The target is angiotensin-converting enzyme 2, attributed to Mesangiospermae.

Target sequence: MGSPDSVEYIRMVHHLIEECIVFKMNKEECMEALTKHANVNPIIASTVWKELEKENKEFFEDYNKEIEERASSSAETDESSETSQVTDDASIN

Starting binder sequence: SDLEEILRIIEEFFEKNPEIRERFEIYIRFLISLVMSPDIDRRTRRRYLRGFLKFLRRMFRSIARESRDDPEIYREASRAERELGRILRRQ

A model of the two together, with the target as the first chain:
């Protein structure tokens, strides 16, 4: 169950999702990208996304709101390039 | 093209530093696949290319920060980061 390979796989998926967030993807776009371009199990990808939302509720509330506003109106630039901060911890290592 | 220039910068650094490549290869491959996807429109491709450039700049900044004891790696990572910044500003 909690084999080292499974733990490393989950960590990889976590880091890939963090990069998708830097790319300003909503959940659906991210799940498609992970399945199509990284061959990630979609159930695992969805699970990791949901765990990230639980751990970062305020961030995702603002993030999802901005993504929805961008999709329904002309381009609005968000300064979320500093989300590198959110990804610096465990992701790059 | 800009993508070809980006790939050349990456390969030049990793050819000299193959052990560092191993840490980032999965992410780089994923991001290249995203940018090169035939199924996205031009606006989406540009957004993905900008994201790829931002990732690569963060990567090289991290490499430089971790390699302050190795002047050659520090200098090369810093140079790559600046060259990628120049490309990003053209986007």
């Amino acid at each position: 169950m909690g084999s080292p390979d499974s733990v490393e796989y989950i960590r990889m998926v976590h880091h890939l999702i963090e990069e998708c967030i830097v790319f300003k993807m909503n959940k659906e776009e991210c799940m498609e990208a992970l399945t199509k371009h990284a061959n990630v199990n979609p159930i695992i990808a969805s699970t990791v996304w949901k765990e990230l939302e639980k751990e970062n509720k305020e961030f995702f509330e603002d993030y999802n709101k901005e993504i929805e506003e961008r999709a329904s109106s002309s381009a609005e630039t968000d300064e979320s390039s500093e989300t590198s901060q959110v990804t610096d911890d465990a992701s790059i290592n | 093209s800009d993508l070809e220039e980006i790939l050349r910068i990456i390969e030049e650094f990793f050819e000299k530093n193959p052990e560092i490549r191993e840490r980032f290869e999965i992410y780089i491959r994923f991001l290249i696949s995203l940018v090169m996807s035939p199924d996205i429109d031009r606006r989406t491709r540009r957004r993905y290319l900008r994201g790829f450039l931002k990732f690569l700049r963060r990567m090289f900044r991290s490499i430089a920060r971790e390699s302050r004891d190795d002047p050659e790696i520090y200098r090369e990572a810093s140079r790559a980061e600046r060259e990628l910044g120049r490309i990003l500003r053209r986007q």

All structures and binding effects here are computational predictions, and none has been measured by experiment.

## Design 1: Asp39 and Glu66

Problem: How does the starting binder fare with glutamate in place of Asp39, in a loop, and arginine in place of Glu66, in helix 3?

Solution: It ranks about the same, so the start remains the best design so far. Glu39 keeps aspartate's salt bridge to target Lys36, but also comes near the like-charged target Glu32. Arg66 rests against target Asn93, which glutamate only grazed, while binder Ser33 loses a backbone hydrogen bond to target His37. These small changes may cancel.

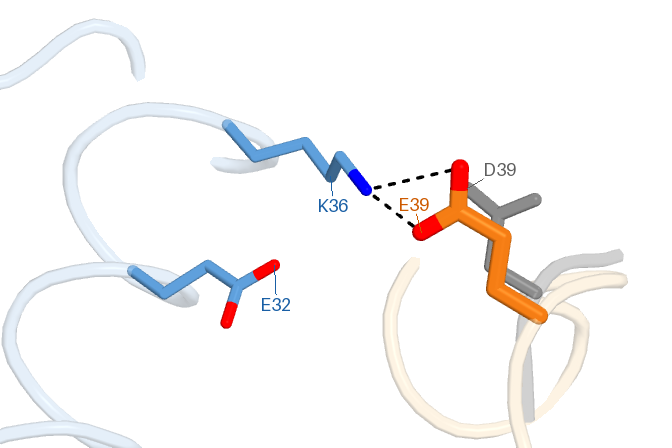
Glutamate (orange) in place of Asp39 (gray), with target Glu32 and Lys36 (blue). Only one of the repeated predictions is pictured each time, with dashes for its possible hydrogen bonds; the text follows the consensus of the predictions, so the two can differ.

## Design 2: Arg47 and Arg58

Problem: What happens in helix 3 with glutamine in place of Arg47 and isoleucine in place of Arg58?

Solution: Predicted affinity is far lower, and both mutations are dropped. No reliable bound arrangement emerges. Arg47 formed a salt bridge with target Glu29 and hydrogen-bonded to the backbone of target Phe23 and Lys24, while Arg58 paired with target Glu19. Losing positive charge opposite these glutamates is a plausible cause, though neither mutation can be blamed individually.

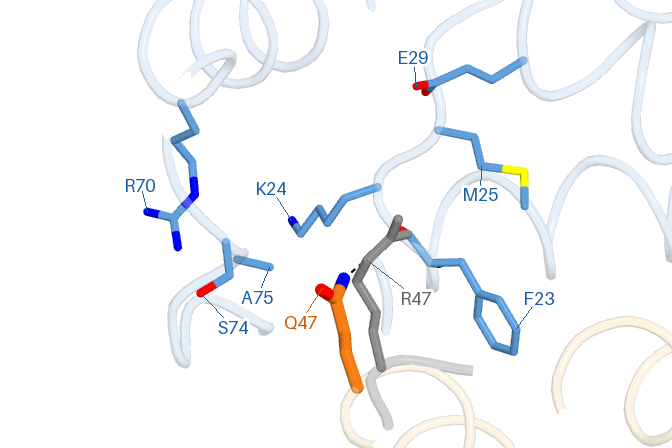
Glutamine in place of Arg47, with target Phe23, Lys24, Glu29 and Arg70.

## Design 3: Phe55

Problem: What does tyrosine in place of Phe55, in helix 3, do?

Solution: The ranking hardly moves, and the start is retained. Phenylalanine lay against target Glu19 and Ile92, whereas tyrosine keeps only Glu19. In this setting, neither the added hydroxyl nor the lost Ile92 contact seems to matter much.

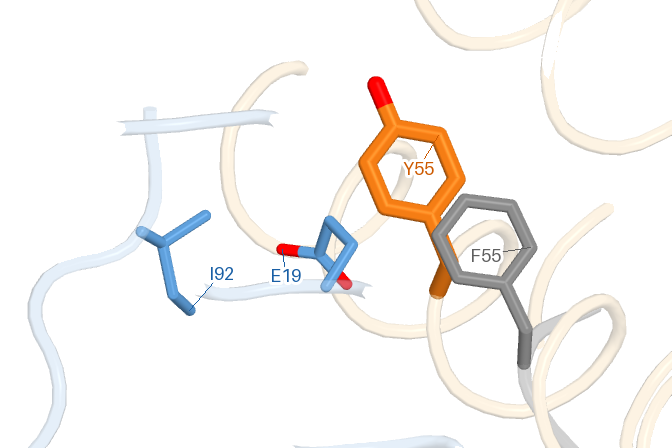
Tyrosine in place of Phe55, with target Glu19 and Ile92.

## Design 4: Ser33 and Gly51

Problem: How does the binder respond to asparagine in place of Ser33, in helix 2, and isoleucine in place of Gly51, in helix 3?

Solution: It ranks far worse, so neither is kept. Asn33 still touches target His37 but lacks serine's hydrogen bonds to it. Ile51 presses against target Phe23, which glycine scarcely reached. The binder shifts, and its Tyr48 loses a hydrogen bond to target Glu29. Added bulk at either position may push the helices out of place.

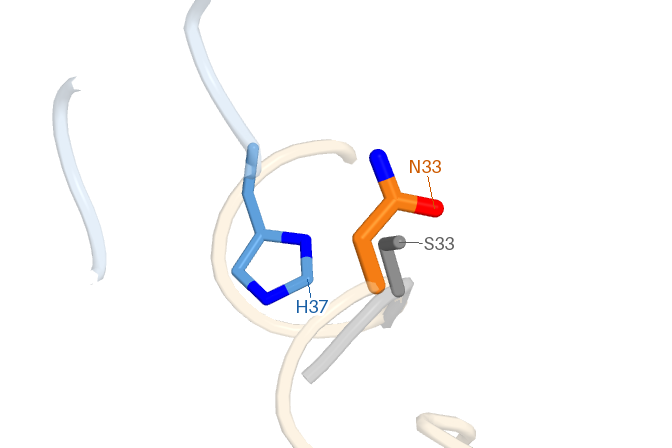
Asparagine in place of Ser33 beside target His37, with the old binder laid onto the new pose.

## Design 5: Asp39 and Phe55

Problem: What follows from glutamate in place of Asp39 together with lysine in place of Phe55?

Solution: Predicted affinity falls a long way, and the start stays ahead. The binder finds no dependable position on the target. Since Glu39 was tolerated in design 1, suspicion falls on Lys55. Lysine could in principle pair with target Glu19, but it may replace the ring's nonpolar surface poorly.

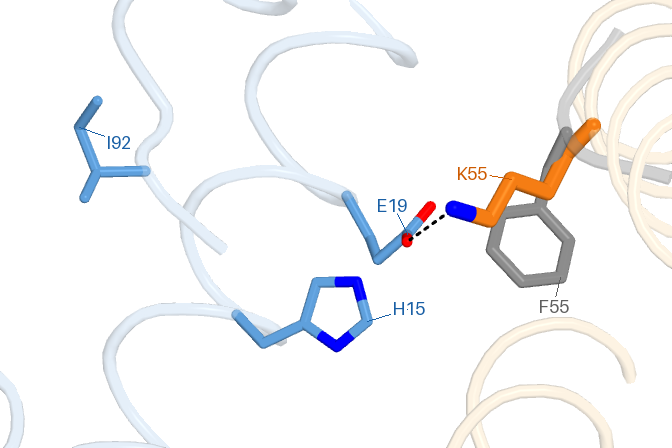
Lysine in place of Phe55, with target His15, Glu19 and Ile92.

## Design 6: Phe30, Leu31 and Thr44

Problem: What is the effect of asparagine in place of Phe30 and isoleucine in place of Leu31, both in helix 2, plus arginine in place of Thr44, in helix 3?

Solution: The design ranks far worse and is set aside, with no trustworthy complex predicted. Phe30 filled a largely hydrophobic patch of target Leu16, Cys20, Ala33, Leu34, His37 and Ala38. Leu31 touched target Phe23, and Thr44 only brushed target Glu29. Small, polar asparagine seems ill suited to that patch, although the other mutations may contribute.

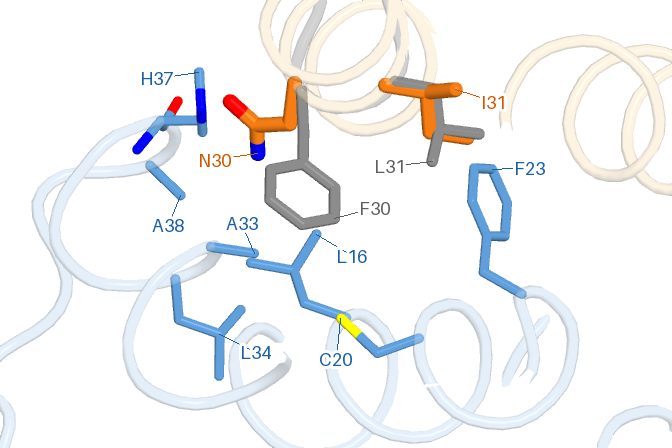
Asparagine in place of Phe30 and isoleucine in place of Leu31, laid onto the earlier pose, with target Leu16, Cys20, Phe23 and His37.

## Design 7: Phe24 and Phe30

Problem: How does helix 2 take histidine in place of Phe24 and leucine in place of Phe30?

Solution: Predicted affinity is much lower, and both are discarded. The way the binder sits becomes uncertain. Phe24 had touched target Ile92, while Phe30 had covered the broad patch around target Leu16. Leucine is hydrophobic but smaller, so that patch may need a full aromatic ring. The accompanying histidine leaves this unproven.

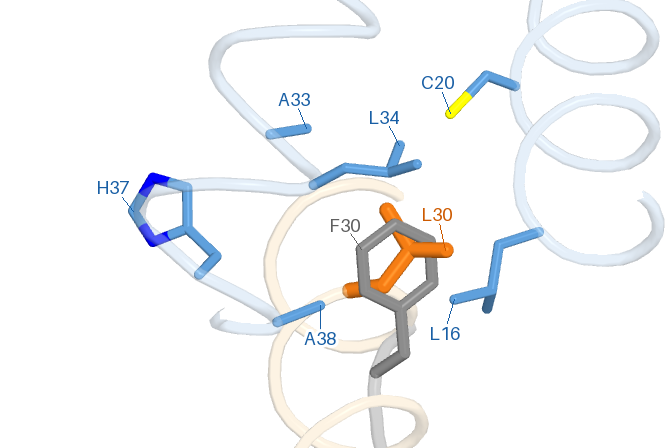
Leucine in place of Phe30, with target Leu16, Cys20, Ala33, Leu34, His37 and Ala38.

## Design 8: Tyr27, Ser37 and Asp39

Problem: What comes of leucine in place of Tyr27, in helix 2, with aspartate in place of Ser37 and glutamate in place of Asp39 in the following loop?

Solution: This ranks better and becomes the best design so far, carrying all three forward. Leu27 gives up tyrosine's hydrogen bond to target His15, keeps target Leu16 and reaches target Glu19. Where serine barely met target His37, Asp37 hydrogen-bonds to it and forms a salt bridge with target Lys36, which Glu39 also engages. Binder Arg47 no longer sits near the like-charged target Arg70. The acidic loop is an attractive explanation, but the credit belongs to the set.

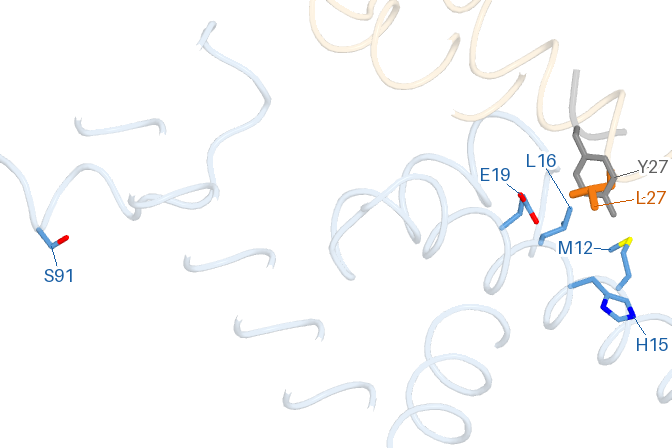
Leucine in place of Tyr27, with target Met12, His15, Leu16 and Glu19.

## Design 9: Leu31 and Leu34

Problem: What happens in helix 2 with glutamate in place of Leu31 and arginine in place of Leu34?

Solution: The result ranks far below design 8, and neither is adopted. No convincing binding mode is found. Both leucines lay against target Phe23, and binder Leu34 also met target Met25, Ala33 and His37. Burying charges against this mostly nonpolar surface probably costs too much, since they must shed their surrounding water.

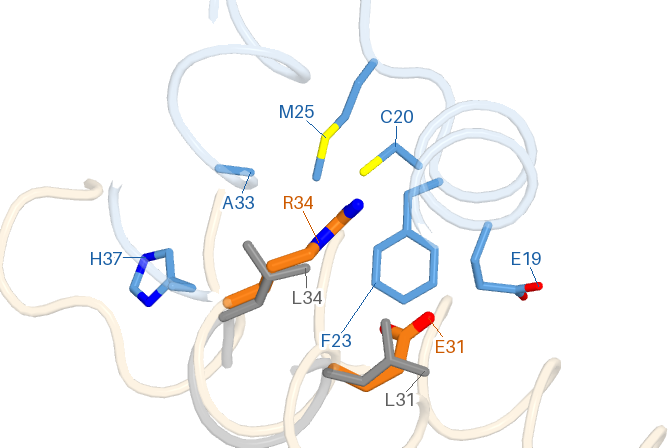
Glutamate in place of Leu31 and arginine in place of Leu34, laid onto the earlier pose, with target Glu19, Phe23, Met25 and His37.

## Design 10: Asp37, Arg43 and Tyr48

Problem: How does the binder do with threonine in place of Asp37 and, in helix 3, lysine in place of Arg43 and serine in place of Tyr48?

Solution: Predicted affinity drops sharply, so design 8 stands. The binder's placement is unresolved. Threonine cannot reproduce Asp37's salt bridge to target Lys36. Serine is too short to cover target Phe23 and Met25 as Tyr48 did while hydrogen-bonding to target Glu29. Arg43 had no lasting target contact, making the other two mutations the likelier causes.

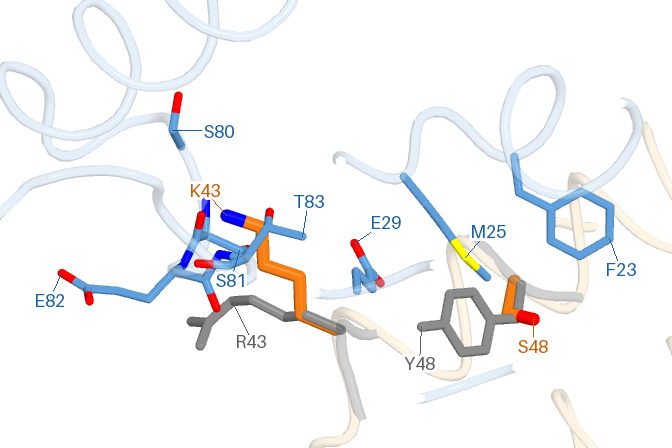
Serine in place of Tyr48 and lysine in place of Arg43, laid onto the earlier pose, with target Phe23, Met25, Glu29 and Glu82.

## Design 11: Thr44 and Tyr48

Problem: What about arginine in place of Thr44 combined with phenylalanine in place of Tyr48?

Solution: The pair ranks worse and is not kept. Arg44 gains a salt bridge to target Glu29, which threonine hardly reached. Phe48 still covers target Phe23 and Met25 but loses tyrosine's contact and hydrogen bond with Glu29. The hydroxyl may be worth more than the new charge pair, though the mutations are not separated.

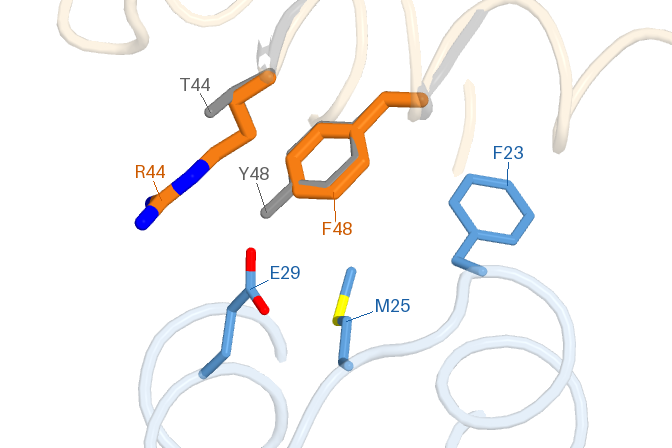
Phenylalanine in place of Tyr48 and arginine in place of Thr44, with target Phe23, Met25 and Glu29 and the old binder laid onto the new pose.

## Design 12: Leu27 and Phe55

Problem: How do phenylalanine in place of Leu27 and valine in place of Phe55 work together?

Solution: Predicted affinity is higher, making this the best design so far. Phe27 keeps leucine's contacts with target Leu16 and Glu19 and extends to Met12 and His15. Val55 retains target Glu19 and adds Val22. Binder Arg58 loses its salt bridge to Glu19, so a closer nonpolar fit along this target helix may outweigh that charge pair.

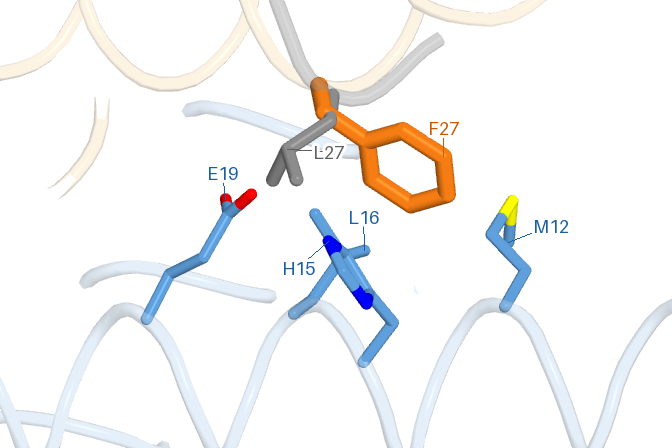
Phenylalanine in place of Leu27, with target Met12, His15, Leu16 and Glu19.

## Design 13: Val55, Glu81 and Glu83

Problem: What results from tyrosine in place of Val55, with arginine in place of both Glu81 and Glu83 in helix 4?

Solution: It ranks far worse than design 12, and all three are dropped. Tyr55 touches target Glu19 but loses Val22. Binder Phe27 parts from target Met12 and binder Leu31 from Glu19, although Arg58 regains its salt bridge. Positions 81 and 83 make no steady target contact before or after, which points toward the tyrosine.

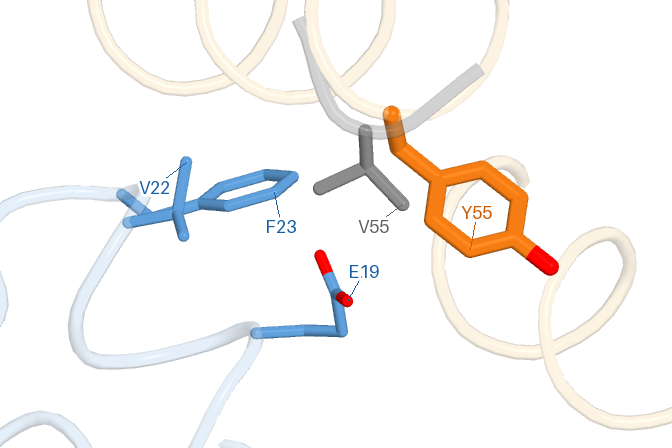
Tyrosine in place of Val55, with target Glu19, Val22 and Phe23.

## Design 14: Val55

Problem: What does tyrosine in place of Val55 do alone?

Solution: Predicted affinity is again far lower, so valine stays and tyrosine alone is enough to explain design 13. The same contacts change, and binder Lys54 also leaves target Val22. Tyrosine was harmless in design 3, but there it replaced another large ring. Here it probably disrupts the closer fit that valine allows.

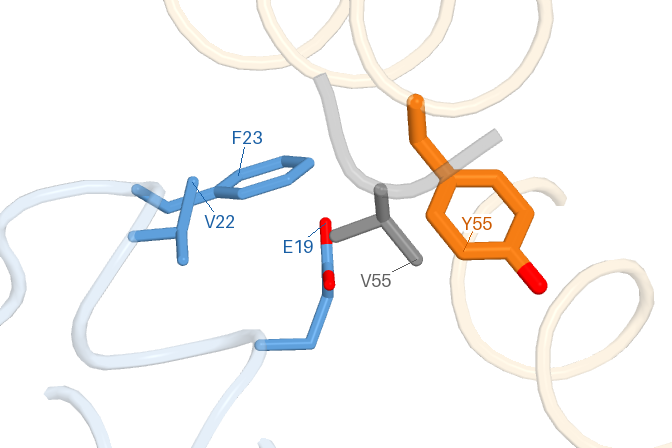
Tyrosine in place of Val55 as a single mutation, with target Glu19, Val22 and Phe23.

## Design 15: Arg47

Problem: How does histidine in place of Arg47 compare?

Solution: It ranks worse, and arginine is retained. His47 hydrogen-bonds to the backbone of target Phe23 and leans on target Lys24, but loses the Lys24 backbone bond and the Glu29 salt bridge. Binder Tyr48 also lets go of target Glu29. Together with design 2, this suggests the site needs arginine's reach and charge.

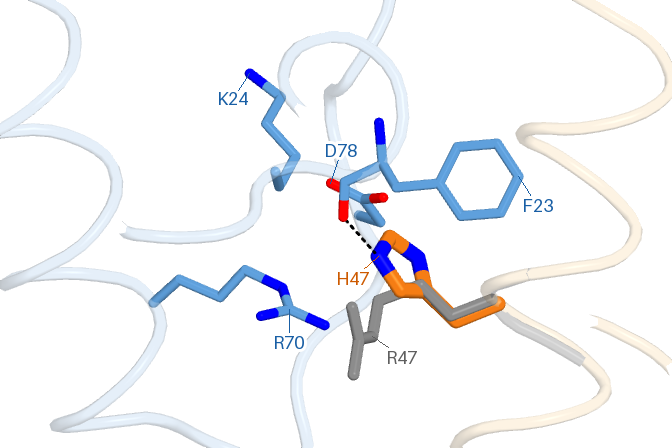
Histidine in place of Arg47, with target Phe23, Lys24 and Arg70 and the old binder laid onto the new pose.

## Design 16: Leu34

Problem: What changes with isoleucine in place of Leu34?

Solution: Predicted affinity is essentially unchanged, and leucine stays. Isoleucine meets the same target residues: Phe23, Met25, Ala33 and His37. Binder Val35 and Phe52 gain contact with target Phe23, while Tyr48 lies less closely against target Glu29. Either branched hydrophobic side chain appears to suit this site.

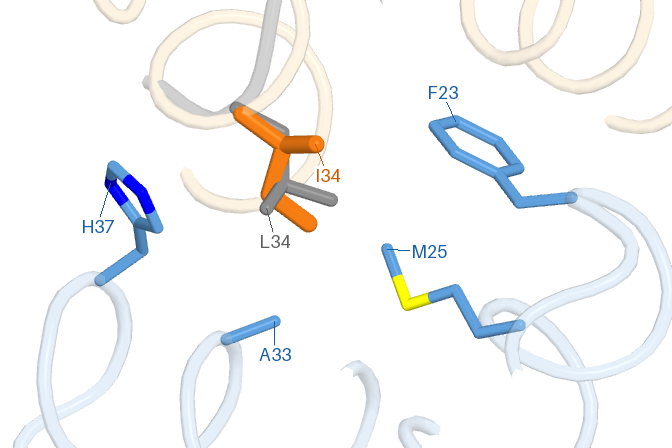
Isoleucine in place of Leu34, with target Phe23, Met25, Ala33 and His37.

## Design 17: Glu81

Problem: What is the effect of arginine in place of Glu81 alone?

Solution: The design ranks level with design 12, which remains the best design so far. Neither side chain holds a contact with the target, probably explaining why reversing the charge matters so little.

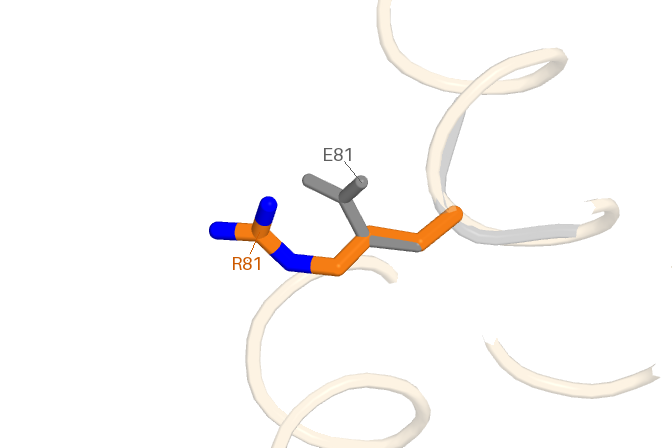
Arginine in place of Glu81, with the old binder laid onto the new pose and no target residue near enough to draw.

## Design 18: Leu31

Problem: How does the binder fare with glycine in place of Leu31?

Solution: It ranks better, and glycine is kept. Leucine lay against target Glu19 and Phe23, which glycine only skims. However, binder Phe30 now reaches target Glu19, Phe52 meets target Phe23 and Arg47 rests on target Lys24, while Phe27 loses target Met12. Glycine usually destabilizes a helix, but here the freed space may let its neighbours settle closer.

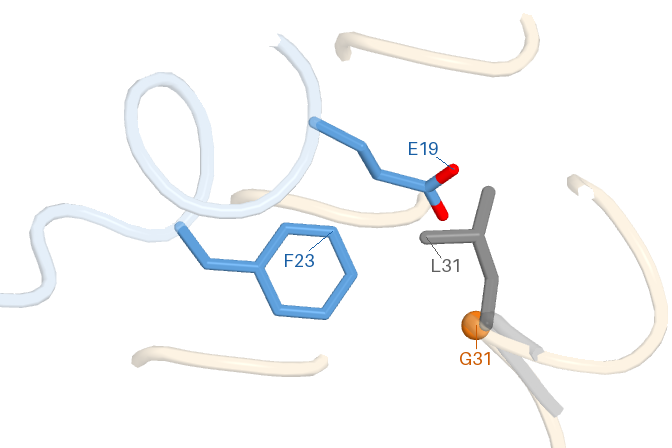
Glycine in place of Leu31, with target Glu19 and Phe23 and the old binder laid onto the new pose.

## The final design

Design 18 is the best overall and ranks far better than the start, with a confidently modelled interface. It carries Phe27, Gly31, Asp37, Glu39 and Val55.

Final binder sequence: SDLEEILRIIEEFFEKNPEIRERFEIFIRFGISLVMDPEIDRRTRRRYLRGFLKVLRRMFRSIARESRDDPEIYREASRAERELGRILRRQ

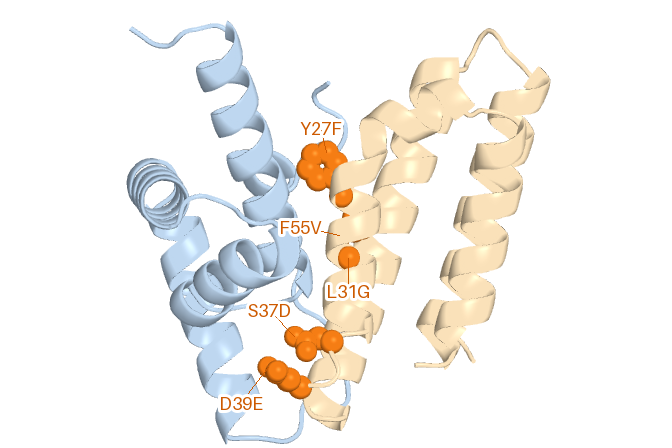
The final complex, with the target pale blue, the binder pale orange and side chains that differ from the start as orange spheres.

## What this target wants

The predictions favor a nonpolar core on binder helices 2 and 3. Phe30 fills the patch around target Leu16 and Cys20, Phe27 covers target His15 and Leu16, and leucine or isoleucine at 34 meets target Phe23 and Met25. Nearby, small residues are favored: glycine at 31, and valine at 55 against target Val22.

Around this core, the predictions favor matched polar partners. Binder Arg47 and Tyr48 hold target Glu29, with Arg47 also bonding to the target backbone. Binder Ser33 and Asp37 hydrogen-bond to target His37, while Asp37 and Glu39 pair with target Lys36.

The mutations to avoid are histidine at 47 and tyrosine in place of Val55. Combined mutations also warn, less directly, against shrinking Phe30 or Tyr48, putting charges at 31, 34 or 55, and adding bulk at 33 or 51. Extra salt bridges do not guarantee higher predicted affinity, and the close fit of the core appears to matter more.